Substitutions in a nanobody against glycine cleavage system H protein

The target is glycine cleavage system H protein from Lentisphaerota.

Target sequence: MKRYTKEHEWVEIKGTEAYIGVTAFAAKELGDITFVEMQPEGTDLIIGDVLGTIESVKAASDVYSPISGTVAAINTDLEEEPGIINNSPEEKGWVCKLDNIDLVELDELMTKEQYDKYLKETSTPSKK

Starting nanobody, numbered sequentially along the chain: EVQLVESGGGLVQPGGSLRLSCAASGRTSSTNVMAWFRQAPGQEREFVAGILLRYDVPLYADSVRGRFTNSRDNSKNTLYLQMNSLRAEDTAVYYCAALESVRLPRDLLASDFDYWGQGTLVTVSS

All structures and binding effects described here are computed, and none has been measured.

Problem: Is predicted binding preserved when the nanobody carries Arg54→Ile in CDR2?

Solution: No, it is greatly reduced. In the starting design, Arg54 rests against the target's Leu103 and forms a salt bridge with the target's Asp107, both in a helical region. Isoleucine cannot pair with that charge, and the candidate has no reliable modelled pose. The salt bridge may matter with these particular neighbours, which need not make it essential in every design. The starting design is kept.

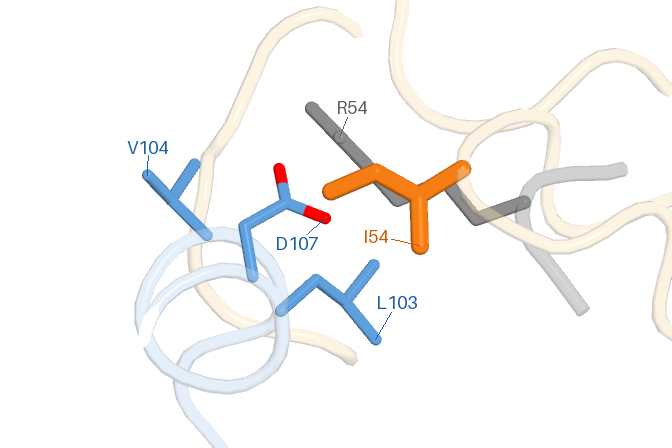
Arg54→Ile beside the target's Leu103, Val104 and Asp107, with the old side chain in gray, the new one in orange and target residues in blue. Throughout, dashed lines are the polar contacts of just the one model drawn; a bond that most other predictions lack is treated as absent in the text.

Problem: Should the combination of Asn32→Ile, Arg54→Ile, Arg103→Lys and Leu104→Ile be considered a predicted gain-of-binding variant?

Solution: No, it is predicted to lose a great deal of binding. The nanobody's Asn32, in CDR1, originally touches the target's Leu103. In CDR3, Arg103 hydrogen-bonds to the backbone of the target's Asn100, while Leu104 nestles against the target's Thr16, Ile101 and Leu103. No dependable pose emerges for the candidate. Arg54→Ile is already damaging alone, so the other substitutions cannot be judged here, and none is kept.

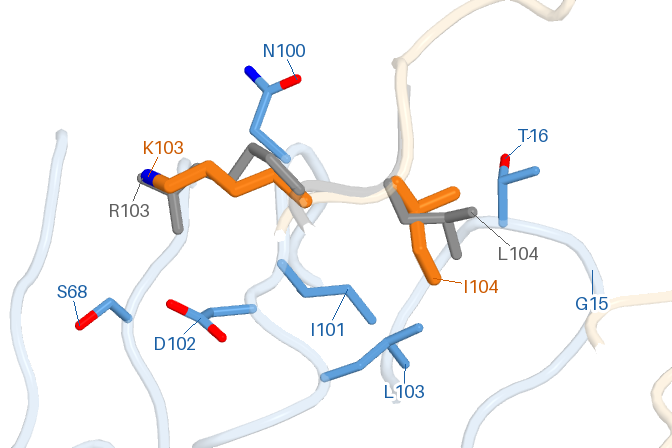
Leu104→Ile and Arg103→Lys near the target's Thr16, Asn100, Ile101, Asp102 and Leu103.

Problem: True or false: compared with the best design so far, Leu104→Asp in the nanobody's CDR3 changes predicted binding very little.

Solution: False; predicted binding deteriorates sharply. Besides filling a largely nonpolar site, Leu104 makes a backbone-to-backbone hydrogen bond with the target's Ile101. With aspartate, the complex cannot be modelled with confidence. Aspartate has the same backbone groups, so the likely trouble is its side chain, which gives up hydrophobic contact and would bring a charge against the target's Ile101 and Leu103. Leucine stays.

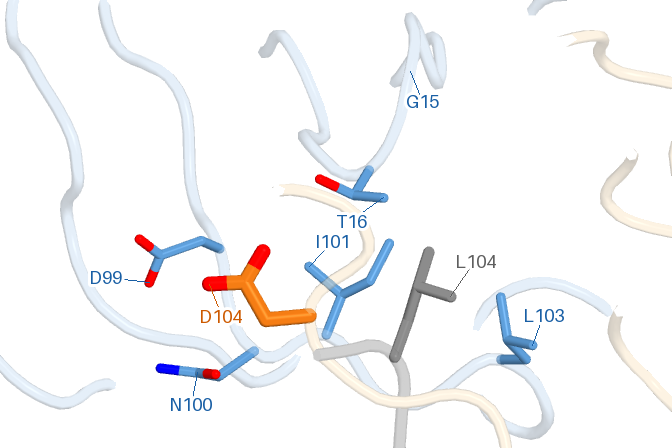
Leu104→Asp laid onto the earlier design's pose, near the target's Thr16, Ile101 and Leu103.

Problem: Is the nanobody with Arg106→Asn in CDR3 predicted to bind better than the best design so far, worse, or the same?

Solution: Worse. Arg106 forms a salt bridge with the target's Asp99, and its backbone hydrogen-bonds to the target's Thr16. Asparagine keeps the backbone bond and still touches Asp99, but it is short and neutral, and the salt bridge disappears. That lost charge pair is the most likely cause, and arginine is retained.

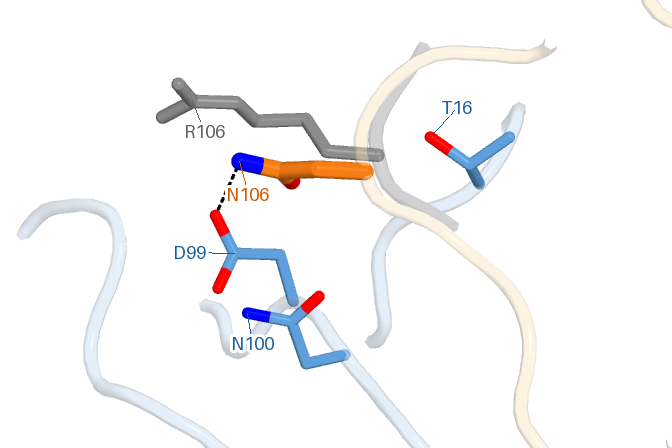
Arg106→Asn with the target's Thr16, Asp99 and Asn100.

Problem: Is the nanobody with Leu52→Gln in CDR2 expected to out-bind the best design so far?

Solution: No, it falls short in the prediction. Leu52 lies against both Ile13 and Leu103 of the target, whereas glutamine keeps only the Leu103 contact. The nanobody's Tyr55 now packs against that leucine, and its Asn32 no longer does. A polar amide is probably a poorer partner for this hydrophobic patch, so the substitution is dropped.

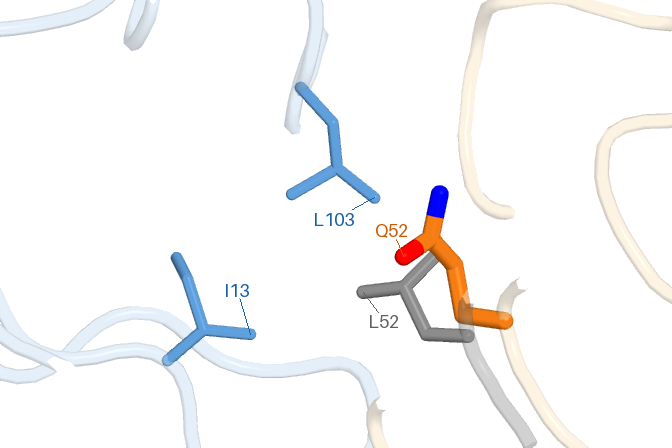
Leu52→Gln with the target's Ile13 and Leu103.

Problem: Does the nanobody preserve its predicted binding with Leu52→Asp?

Solution: No, predicted binding is much reduced. The leucine's contacts with the target's Ile13 and Leu103 give way to an uncertain pose. A carboxylate is costly to take out of water, and neither of those side chains can compensate it, which may be why aspartate fares even worse than glutamine. The starting design still leads.

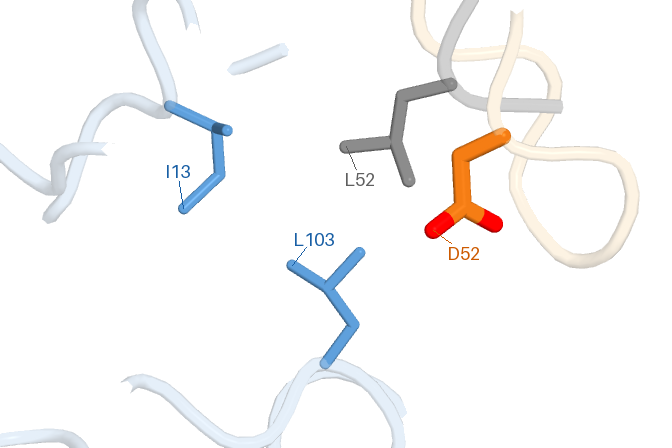
Leu52→Asp beside the target's Ile13 and Leu103.

Problem: Do Leu52→Gln, Arg103→His, Pro105→Ser and Leu108→Phe together make the nanobody a predicted gain-of-binding variant?

Solution: No, the predicted loss is large. Alongside the unfavourable glutamine, this candidate alters CDR3 at Arg103, which bonds to the target's Asn100, at Pro105, which only grazes the target's Thr16 and Asn100, and at Leu108, which leans on Thr16. No trustworthy pose results. Glutamine alone does less harm, so the CDR3 substitutions appear to add to the damage, though their shares cannot be separated. All are discarded.

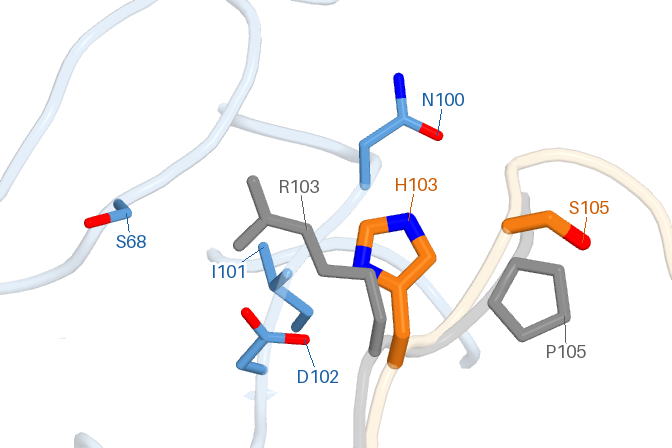
Arg103→His and Pro105→Ser near the target's Ser68, Asn100, Ile101 and Asp102.

Problem: True or false: Leu52→Tyr leaves the nanobody's predicted binding close to that of the best design so far.

Solution: False; predicted binding falls steeply, and the model cannot place the nanobody reliably. Tyrosine offers plenty of nonpolar surface, but its rigid ring may be too large for the space leucine occupies by the target's Ile13 and Leu103. Size, as well as polarity, seems to matter at this position. Leucine is kept.

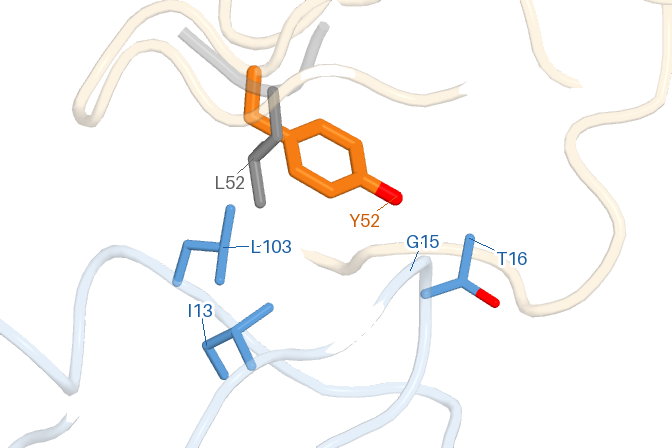
Leu52→Tyr among the target's Ile13, Gly15, Thr16 and Leu103.

Problem: With Asn32→Phe, Val57→Leu, Leu104→Tyr and Pro105→Thr, is the nanobody's predicted binding better, worse, or the same?

Solution: Far worse. Each new side chain is bulkier or more polar than the one it replaces, including at the CDR2 residue Val57, which touches the target's Ile13. The candidate yields no convincing pose. Crowding by tyrosine in the site that holds the nanobody's Leu104 is plausible, but no substitution is isolated here, and none goes forward.

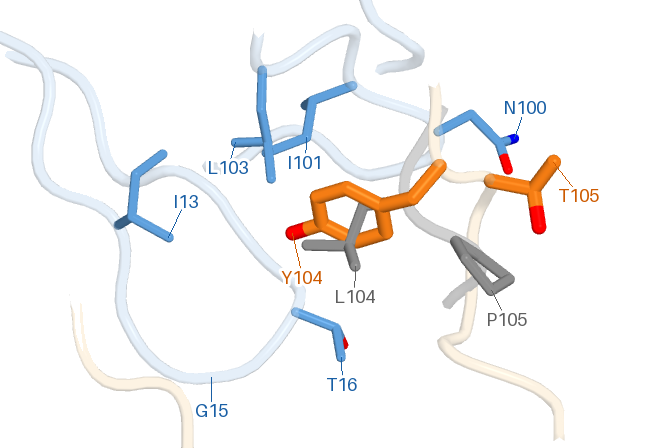
Leu104→Tyr and Pro105→Thr near the target's Thr16, Asn100, Ile101 and Leu103.

Problem: Can the nanobody with Arg103→Tyr out-bind the best design so far in the prediction?

Solution: No, it is predicted to bind less well. Arg103 lies along the target's Asn100 and hydrogen-bonds to its backbone. Tyrosine does neither and merely brushes the target's Ile101. The ring apparently fits this loop poorly, giving up the arginine's contacts with little in return. The starting design remains the best design so far.

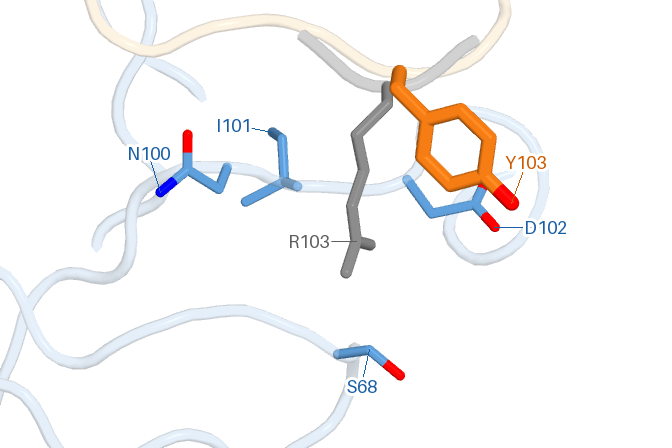
Arg103→Tyr with the target's Ser68, Asn100, Ile101 and Asp102.

Problem: Is predicted binding preserved when the nanobody carries Tyr55→Leu in CDR2?

Solution: It is preserved and improved. Tyr55 touches the target's Arg3, Ile13 and Leu106, and hydrogen-bonds to the target's Asp107 and to the backbone at Leu103 and Asp107. Leucine retains only the Leu106 contact. Elsewhere, the nanobody's Arg54 gains packing against the target's Val104 and Asp107, and its Arg103 against the target's Asp102. The smaller side chain may let the loops settle more comfortably, although the contacts do not fully explain the gain. This candidate becomes the best design so far.

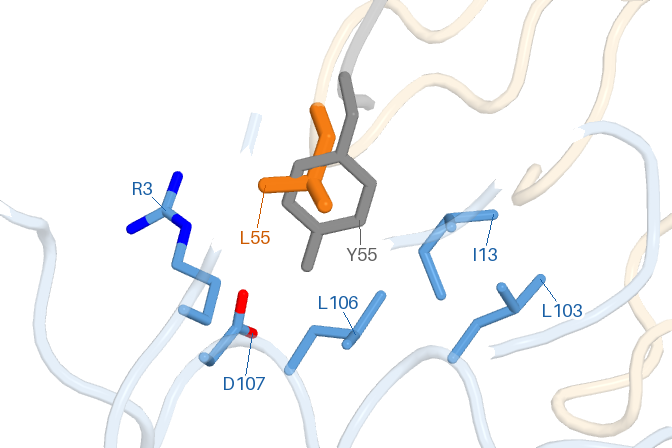
Tyr55→Leu with the target's Arg3, Ile13, Leu103, Leu106 and Asp107.

Problem: Should Asp107→Lys, in the nanobody's own CDR3, be considered a predicted gain-of-binding variant?

Solution: No, it loses predicted binding. Neither the aspartate nor the lysine makes a lasting contact with the target, so the contacts offer no explanation. Reversing the charge might disturb the shape of CDR3. The design with Leu55 stands unchanged.

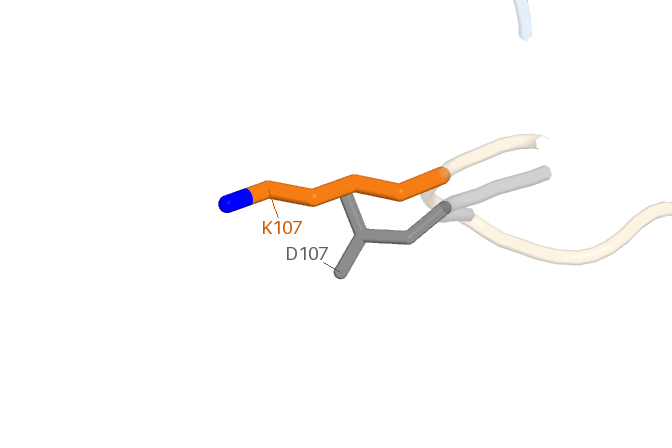
Asp107→Lys in the nanobody, with no target residue close enough to be drawn.

Problem: True or false: adding Asn32→Ile, Arg54→Ile, Arg103→Lys and Leu104→His to the best design so far changes predicted binding very little.

Solution: False; predicted binding deteriorates greatly, and no pose is well supported. The candidate removes the charge that pairs with the target's Asp107 and puts a polar ring where Leu104 meets the target's Ile101 and Leu103. Histidine is a reasonable suspect, given the result with aspartate there, but the loss belongs to the whole set, which is dropped.

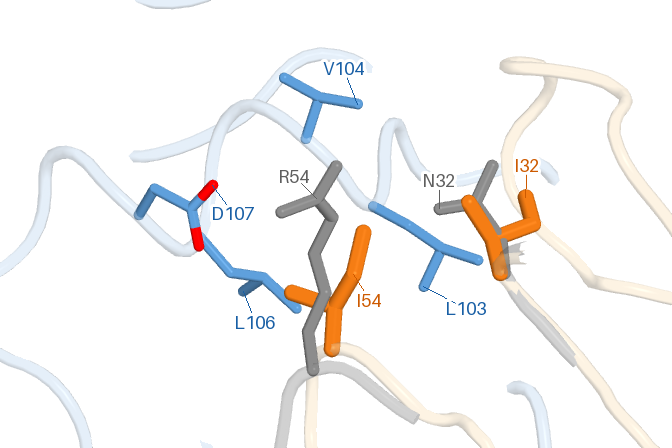
Arg54→Ile and Asn32→Ile laid onto the earlier design's pose, near the target's Leu103, Val104, Leu106 and Asp107.

Problem: Is the nanobody with Asn32→Arg, Leu52→Val, Arg54→Ile and Arg103→Ile predicted to be better than the best design so far, worse, or the same?

Solution: Better. Arg32 touches the target's Leu103, as asparagine did. Val52 packs against that same residue, which Leu52 has only been skimming since Tyr55→Leu. Ile54 gives up the salt bridge and lies against the target's Leu106 and Asp107, while Ile103 loses the hydrogen bond to the target's Asn100 but stays in contact with Asn100 and Asp102. The nanobody's Val102 also reaches the target's Asp102, and its Leu55 loses touch with the target's Leu106.

Compact nonpolar packing seems able to replace those polar bonds in this setting. No single substitution can take the credit, but Arg54→Ile, so harmful in the starting design, evidently depends on its surroundings. All four are carried forward.

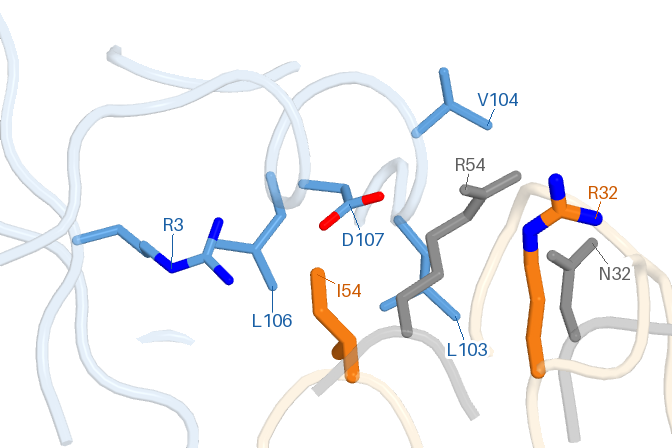
Arg54→Ile and Asn32→Arg with the target's Arg3, Leu103, Val104, Leu106 and Asp107.

Problem: Is the nanobody with Val57→Tyr in CDR2 expected to out-bind the best design so far?

Solution: Yes, it binds better in the prediction. Valine touches only the target's Ile13. Tyrosine keeps that contact, extends over the target's Gly15 and hydrogen-bonds to its backbone. Glycine has no side chain, which probably leaves room for the ring and exposes the backbone to it. The nanobody's Leu55 now packs against the target's Leu106 and Asp107, while its Arg32, Ile54 and Val102 lose contact with the target's Leu103, Leu106 and Asp102, respectively. The tyrosine is kept.

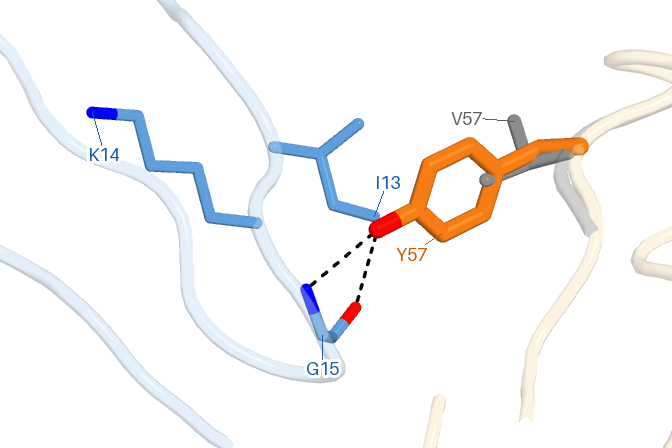
Val57→Tyr with the target's Ile13, Lys14 and Gly15, the old binder laid onto the new pose.

The best design overall carries Asn32→Arg, Leu52→Val, Arg54→Ile, Tyr55→Leu, Val57→Tyr and Arg103→Ile. It is predicted to bind far better than the starting nanobody, and its interface is modelled with confidence.

Final sequence: EVQLVESGGGLVQPGGSLRLSCAASGRTSSTRVMAWFRQAPGQEREFVAGIVLILDYPLYADSVRGRFTNSRDNSKNTLYLQMNSLRAEDTAVYYCAALESVILPRDLLASDFDYWGQGTLVTVSS

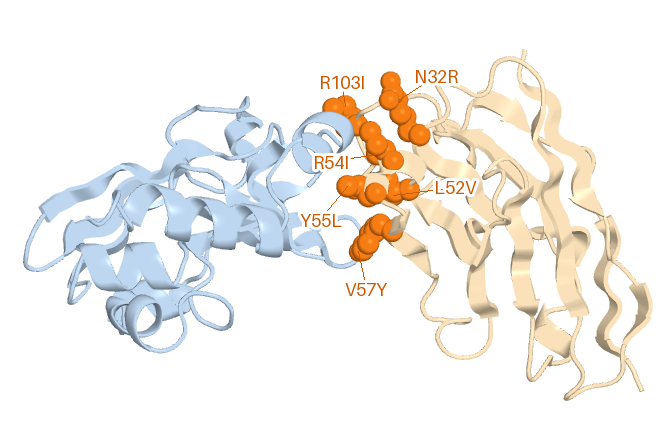
The whole final complex, with the target in pale blue, the nanobody in pale orange and the side chains that differ from the start as orange spheres.

For this target, the predictions favor a CDR3 anchored by backbone hydrogen bonds from the nanobody's Val102 and Leu104 to the target's Leu103 and Ile101, respectively. They favor leucine at nanobody position 104, against the target's Thr16, Ile101 and Leu103, and arginine at 106, paired with the target's Asp99. The nanobody's Leu59 and Leu108 add packing on the target's Gly15 and Thr16.

In CDR2, they favor a modest aliphatic side chain at 52 against the target's Leu103, leucine at 55 against the target's Met1, Leu106 and Asp107, and tyrosine at 57 over the target's Ile13 and Gly15. Isoleucines at 54 and 103 are supported only in combination with Val52 and Arg32, and the latter makes no contact in the final model.

They disfavor polar, charged or bulky residues at nanobody position 52, tyrosine at 103, asparagine at 106 and lysine at 107. Above all they point to leaving the nanobody's Leu104 in place, since every candidate that replaces it, alone or in a group, is predicted to bind far worse.